Q: What chemical problem does this site on a cytochrome c family protein from Sandaracinus amylolyticus pose?

A: A helical face offers valine, proline and tyrosine surfaces bordered by arginines, while nearby loops carry acidic and small polar residues. A binder must cover the nonpolar patch while accommodating both kinds of charge. All structures and outcomes here are computed, and none comes from measurement.

Q: Here are the sequences.

Target: MRSAPSLALALVLASCGASSAAPTAPTPTEAAGPPRPWAELSRDERAAHMAREVLPRMTDLFVAYDPSRYDAFTCATCHGEGAREREYAMPNPALLPLWPTGTEGQHQTVRDHPEGVRFMYSRVMPAMQALLGAPEFDASTGEGFSCFACHPHAQ

Starting minibinder: MNIEKIFRELEKTDDPRELRFVKRVRKIYMAKKNAGASEEELEKFLRIAIRFVFVVFEEVDPDDVDRRVDELLAL

Computed backbone of the complex, before any changes:
């Protein structure tokens, strides 16, 4: 049945147009994320999002950061060689293992790679969180987006 | 150390990501203290975490960062 009252509601609600209609629109940052929650996407939908949105954005960030090192940025840069055969599983065990906040291992990582850590934390992590539509890390549950989505735990 | 003064100083940042990280450091610090961590362990944790803040968020030169950490811990 059509909303026959929609004409009357539209006319009557035009006088009630002072009521809020503003918060139904998504923010601009949600336009960069996946069309639905990541877990609900099919394998083909995930692959399309990776190719269409994630790869170009990460290429731009990494090439701008270090063009000589990342002149051939591909899916394998993050997922590792043979990524297709492993169905692009993450974390990639070939990436640098990382340590918890405030540990000696983290201290050594920052000492050895200060610019790289800054790049990962200030550019890569926020962009990837938005591109995956991932929730922020929640220390109380241990869930959410963190560096360990890609990097293995060192211990 | 004057923990309240140290964290108040760290929390003066305009960078919301730095502020969120600093608040996480405070939460971890309090959890370690409440779990009975020694003063030595707590200071070591803070030096590492504050060093991270200075290098990563505030772009302090790695050659100068330990002096900056010492100054903050002396508040």
């Amino acid at each position: 049945m059509r909303s026959a009252p929609s004409l009357a509601l539209a006319l009557v609600l035009a006088s009630c147009g002072a009521s809020s209609a503003a918060p139904t629109a998504p923010t601009p940052t949600e336009a960069a994320g996946p069309p639905r929650p990541w877990a609900e996407l099919s394998r083909d939908e995930r692959a399309a999002h990776m190719a269409r949105e994630v790869l170009p954005r990460m290429t731009d960030l990494f090439v701008a950061y270090d063009p000589s090192r990342y002149d051939a940025f591909t899916c394998a840069t993050c997922h590792g060689e043979g990524a297709r055969e492993r169905e692009y599983a993450m974390p990639n065990p070939a990436l640098l293992p990382l340590w918890p906040t405030g540990t000696e291992g983290q201290h050594q990582t920052v000492r050895d790679h200060p610019e790289g850590v800054r790049f990962m934390y200030s550019r890569v992590m926020p962009a990837m969180q938005a591109l995956l539509g991932a929730p922020e890390f929640d220390a109380s549950t241990g869930e959410g987006f963190s560096c360990f989505a890609c990097h293995p735990h060192a211990q | 150390m004057n923990i309240e003064k140290i964290f108040r100083e760290l929390e003066k940042t305009d960078d919301p990501r730095e502020l969120r990280f600093v608040k996480r450091v405070r939460k971890i610090y309090m959890a370690k203290k409440n779990a009975g961590a020694s003063e030595e362990e707590l200071e070591k944790f803070l030096r590492i975490a504050i060093r991270f803040v200075f290098v990563v968020f505030e772009e302090v030169d790695p050659d100068d960062v330990d002096r900056r950490v010492d100054e903050l811990l002396a508040l």

Each variant is compared with the best design so far, the parent sequence. What does K12I+A35S do?

A: It is predicted to be tolerated, and the parent sequence stays. Neither binder position touches the target steadily, before or after. Elsewhere, binder Lys44 gains a salt bridge to target Glu104 without changing the ranking appreciably.

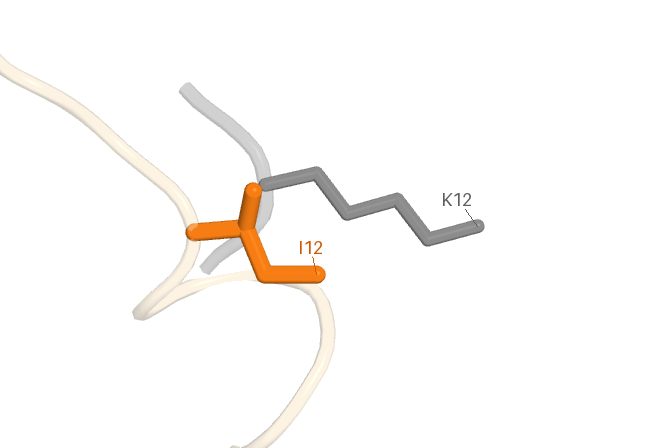
K12I, with no target residue close enough to draw; close-ups show old side chains in gray, new ones in orange and target residues in blue. Dashes in these pictures mark polar contacts in a single prediction; a bond that most other predictions lack is treated as absent in the text.

Q: What about K44Y+F45A?

A: The variant ranks lower and is dropped. Binder Lys44 grazes target Glu104 in the parent sequence, and binder Phe45 lies against target Gly102. Losing the charge or the ring could matter, but the variant has no reliable pose to inspect.

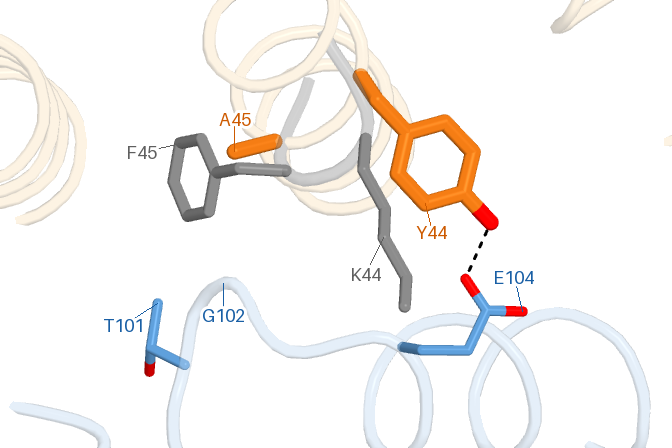
K44Y+F45A near target Thr101, Gly102 and Glu104.

Q: And F21L+F45L+F52N?

A: The modelled interface deteriorates, leaving the binder's placement uncertain. The original rings cover target Thr101, Gly102 and, for binder Phe52, a patch of Gln106, Val110, Val117 and Tyr121. Small, polar asparagine seems ill suited to that patch, though all these mutations share suspicion.

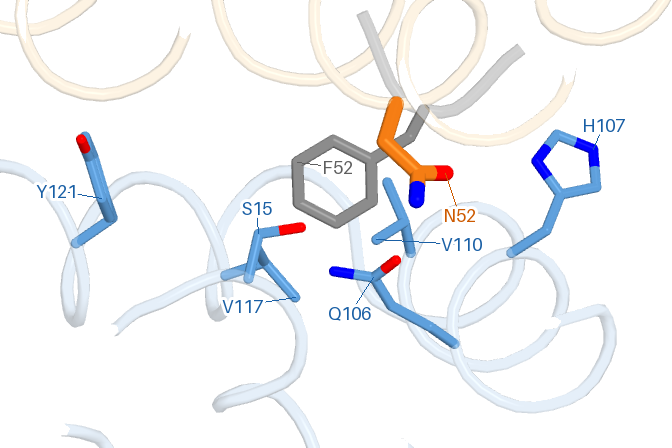
F52N with target Gln106, His107, Val110, Val117 and Tyr121.

Q: How does F21V+E59D fare?

A: It is predicted to destabilize the complex. Both mutations shorten contacting side chains: binder Phe21 meets target Thr101, and binder Glu59 meets target Arg118. Reduced reach is a possible cause, but no dependable pose emerges to support it.

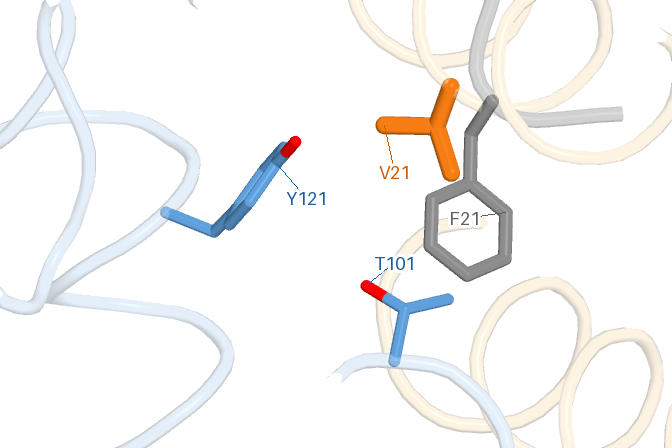
F21V near target Thr101 and Tyr121.

Q: What follows from R24Q+E59G?

A: This variant ranks higher and becomes the parent sequence. Binder Arg24 has no steady partner, whereas Gln24 rests against target Asp138 and Ala139 and hydrogen-bonds to the latter's backbone. Binder Ile28 also reaches that alanine, while Gly59 gives up most contact with target Arg118. Better loop engagement plausibly helps, although neither mutation is tested alone.

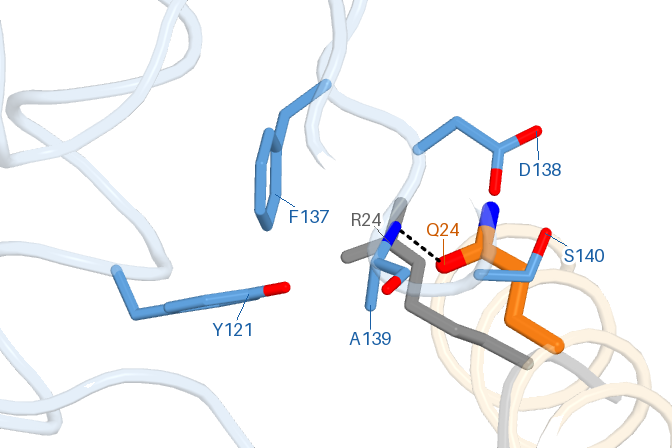
R24Q beside target Phe137, Asp138, Ala139 and Ser140.

Q: What happens with K27P+F52W?

A: The prediction is severely damaging, with no trustworthy pose. Binder Lys27 contacts target Ser140 from a helix, which proline could disrupt. Tryptophan may also be too bulky where binder Phe52 fits against target Gln106, Val110 and Tyr121.

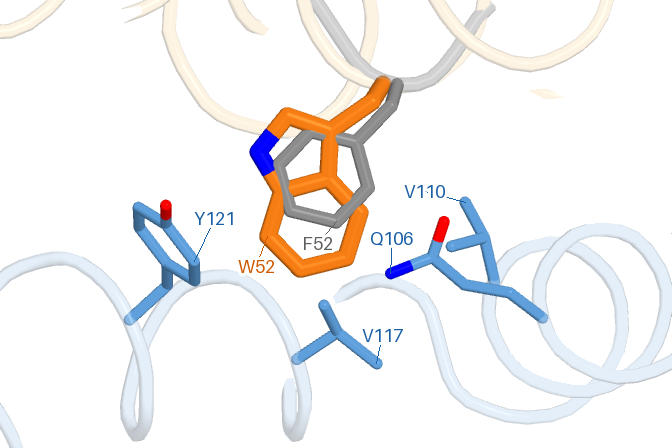
F52W, laid onto the parent sequence's pose, with target Gln106, Val110, Val117 and Tyr121.

Q: And F21L+F52M?

A: It ranks far lower, and its docking is unresolved. Both replacements stay hydrophobic, but the binder loses the flat rings facing target Thr101 and the patch around target Tyr121. Shape may therefore matter beyond hydrophobicity at one or both positions.

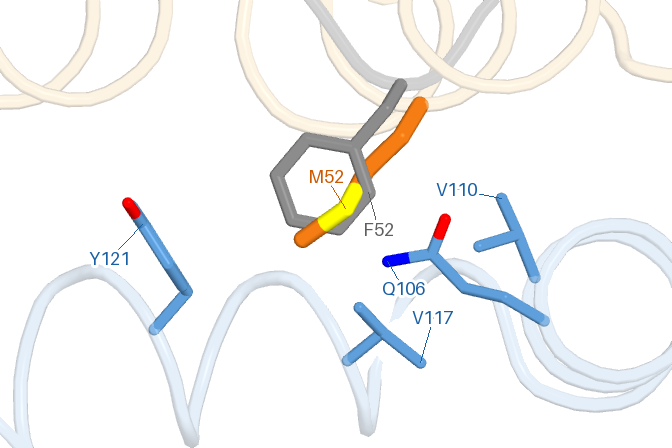
F52M with target Gln106, Val110, Val117 and Tyr121.

Q: What does R20M+R51S+V56A do?

A: The modelled interface deteriorates. Binder Met20 still touches target Glu136, but loses arginine's salt bridge there and its hydrogen bond to the target's Phe137 backbone. Binder Ser51 only brushes target His107, and binder Ala56 withdraws from target Val117 and Tyr121. New contact between binder Val55 and target Pro114 apparently cannot compensate.

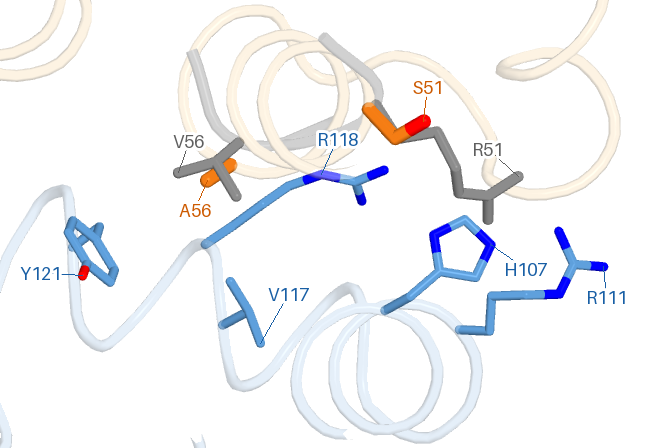
V56A+R51S near target His107, Arg111, Val117, Arg118 and Tyr121.

Q: What about F21T+I28Q+K44I?

A: It is predicted to destabilize the complex greatly. Polar residues replace binder Phe21, against target Thr101, and binder Ile28, against target Ala139 and Ser140, while the lysine near target Glu104 disappears. Lost nonpolar packing is plausible, but the pose is too uncertain to tell.

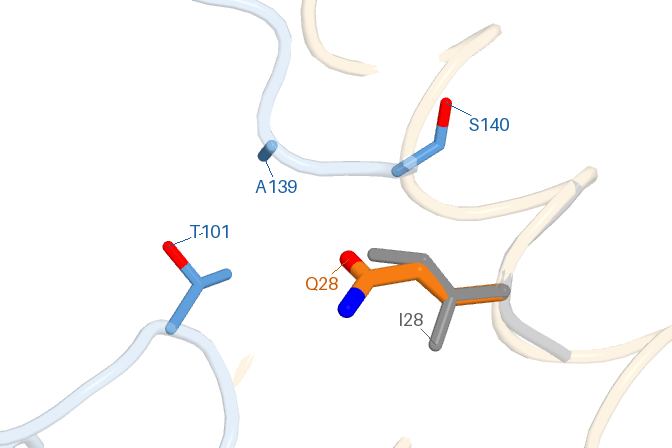
I28Q, laid onto the parent sequence's pose, with target Thr101, Ala139 and Ser140.

Q: And K44I+F52Y?

A: The variant ranks much lower, without a credible pose. Tyrosine adds a hydroxyl that may be hard to accommodate where binder Phe52 meets target Gln106, Val110 and Tyr121. Removing the binder's positive charge near target Glu104 could also be responsible.

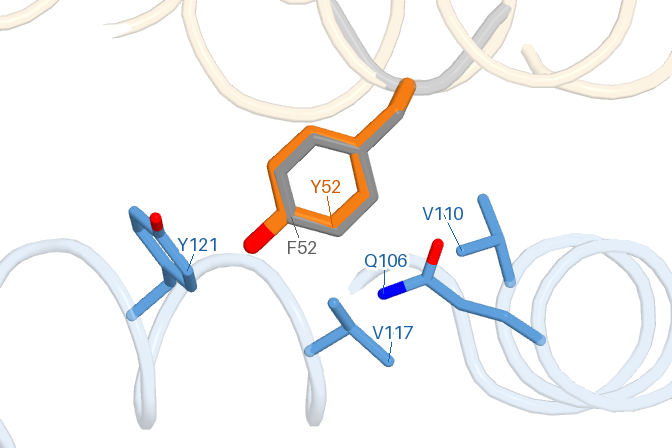
F52Y, laid onto the parent sequence's pose, with target Gln106, Val110, Val117 and Tyr121.

Q: How does K27R+M30E+A49M fare?

A: It is predicted to stabilize the complex greatly and becomes the parent sequence. Where binder Lys27 simply touches target Ser140, Arg27 hydrogen-bonds to it and forms a salt bridge with target Asp138. Binder Met49 reaches target Thr101 and Gly102, which alanine does not, while position 30 stays out of contact. Holding both loops probably outweighs some lost contacts and the approach of binder Arg51 to like-charged target Arg111.

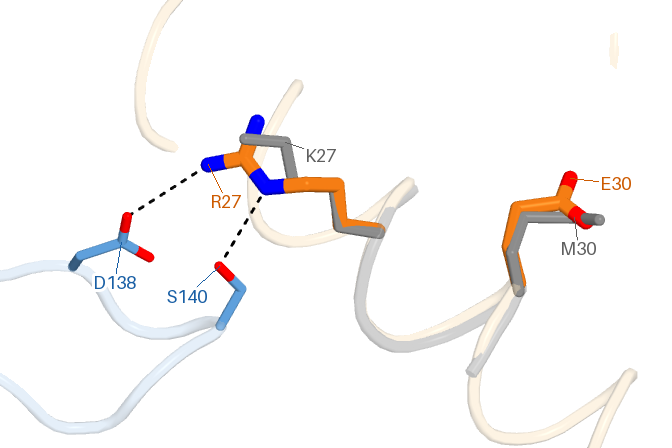
K27R+M30E, with target Asp138 and Ser140.

Q: What follows from R17E+I48L+G59N?

A: The modelled interface deteriorates sharply, and the pose shifts. Binder Arg17 hydrogen-bonds to the target's Tyr121 backbone and touches Pro126; glutamate instead sits near target Glu136, suggesting repulsion. Binder Leu48 trades target Gly102 for Thr103 and Glu104, keeping His107. Binder Asn59 gains a hydrogen bond to target Arg118, but binder Asp66 loses its salt bridge to target Arg111.

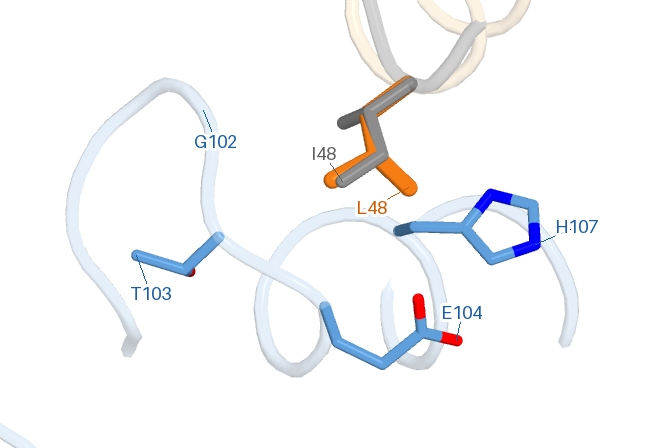
I48L, with the old binder laid onto the new pose, near target Gly102, Thr103, Glu104 and His107.

Q: And I48V+G59L?

A: The ranking is essentially unchanged, so the parent sequence stays. Binder Val48 keeps isoleucine's contacts with target Gly102 and His107 and adds Thr103, while binder Leu59 finds no steady partner. Gains around target His107 may offset losses elsewhere, including binder Lys44's salt bridge to target Glu104.

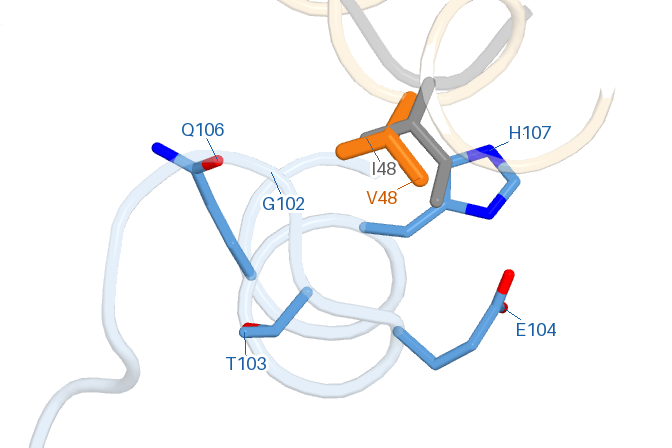
I48V with target Gly102, Thr103, Glu104, Gln106 and His107.

Q: What does R51T+P62L do?

A: The modelled interface improves, and both mutations carry forward. Binder Thr51 keeps contact with target His107 without placing a positive charge beside target Arg111. Binder Leu62 retains proline's contact with target Pro114 and adds Arg111. Elsewhere, binder Arg17 forms a salt bridge with target Glu136. Relieved repulsion and added packing could both contribute.

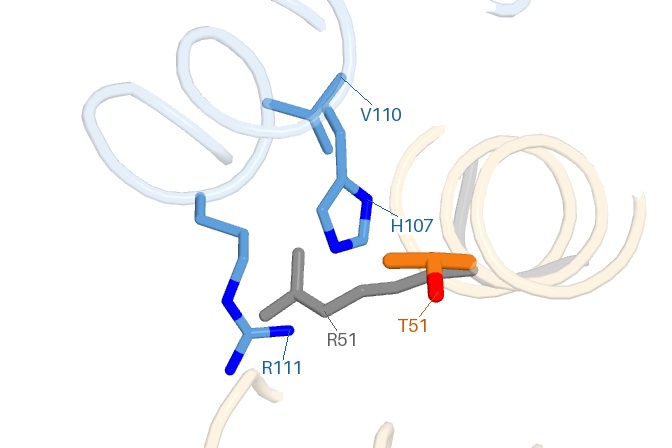
R51T with target His107, Val110 and Arg111.

Q: What about F57L+G59D?

A: It is predicted to be tolerated, without displacing the parent sequence. Binder Leu57 touches target Tyr121 as phenylalanine does, so a ring seems optional here. Binder Asp59 adds a salt bridge to target Arg118, which glycine only grazes, but binder Arg17 loses its bridge to target Glu136.

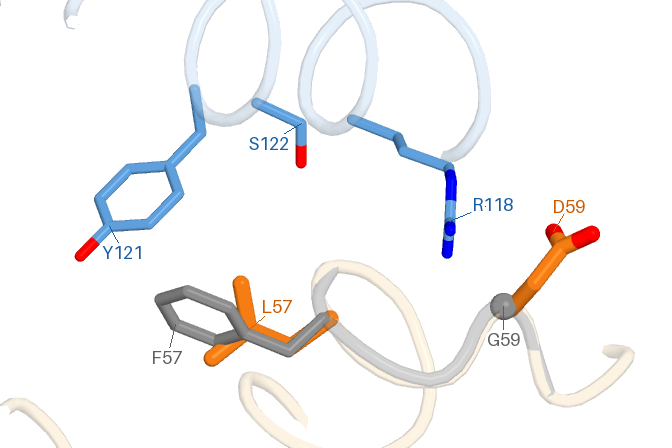
F57L+G59D with target Arg118, Tyr121 and Ser122.

Q: And T51I+V55E+G59S?

A: This variant ranks far lower. Binder Ile51 still meets target His107, and binder Glu55 retains valine's contacts with target Val110, Pro114 and Arg118. Glu55 even adds a salt bridge to that arginine, and binder Ser59 a hydrogen bond, though binder Arg17 loses its bridge to target Glu136. The contacts explain the drop poorly; burying a carboxylate against nonpolar surface is one possible cost.

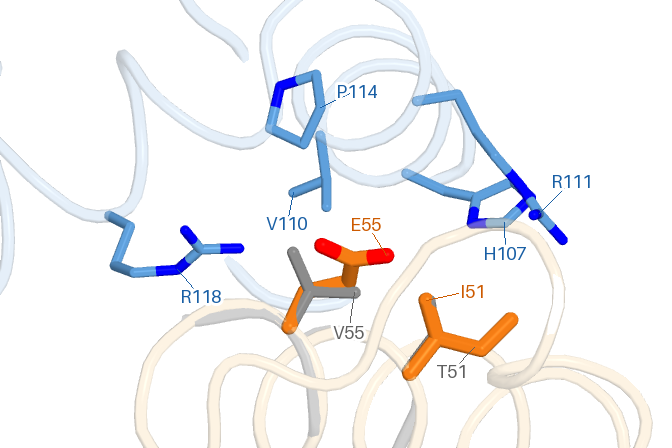
V55E+T51I with target His107, Val110, Arg111, Pro114 and Arg118.

Q: How does V55H+L62K fare?

A: It ranks about level, and the parent sequence stays. Binder His55 still covers target Val110 and Pro114 but loses the backbone hydrogen bond to target Arg118. Binder Lys62 abandons leucine's contacts with target Arg111 and Pro114. Gains elsewhere, including binder Val56 against target Val117, may compensate.

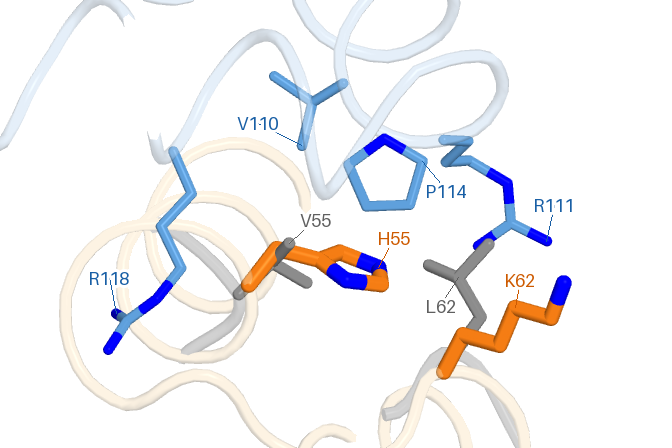
V55H+L62K near target Val110, Arg111, Pro114 and Arg118.

Q: Which design is best overall?

A: The one carrying R24Q+K27R+M30E+A49M+R51T+E59G+P62L ranks far above the start, with a confidently predicted interface.

Final sequence: MNIEKIFRELEKTDDPRELRFVKQVRRIYEAKKNAGASEEELEKFLRIMITFVFVVFEGVDLDDVDRRVDELLAL

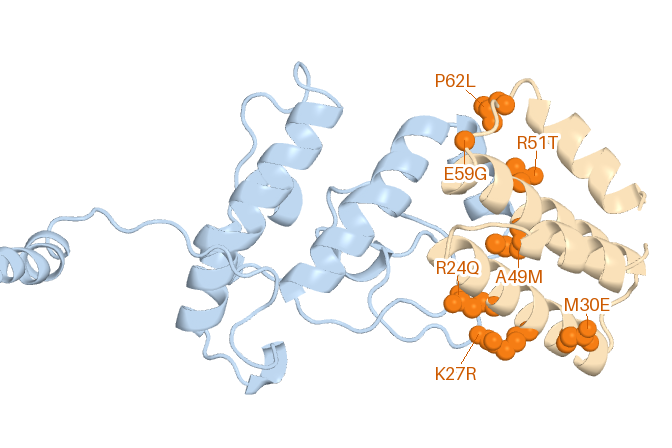
The final complex, with the target in pale blue, the binder in pale orange and side chains that differ from the start as orange spheres.

Q: What does this target want from a binder?

A: Mutations come in groups, so individual preferences are inferences. The predictions favor a nonpolar center, with binder Phe52 against target Gln106, Val110 and Tyr121, supported by binder Val55, Val56 and a hydrophobic residue at 57. Binder Phe45, Met49 and isoleucine or valine at 48 cover the target loop around Gly102. Binder Phe21 also seems worth keeping, although it is not among the final contacts.

At the target's loop from Glu136 to Ser140, they favor binder arginines at 17, 20 and 27 for the acids, Gln24 for backbone hydrogen bonding and Ile28 for packing. Binder Lys44 and Asp66 complement target Glu104 and Arg111. Near that arginine, uncharged Thr51 suits the binder, as does Leu62, though the latter appears replaceable.

The predictions argue against replacing binder Phe52, even conservatively, and against a helix-breaking proline at 27 or an acid at 17 or 55. Extra polar contacts from binder position 59 to target Arg118 bring no evident predicted gain.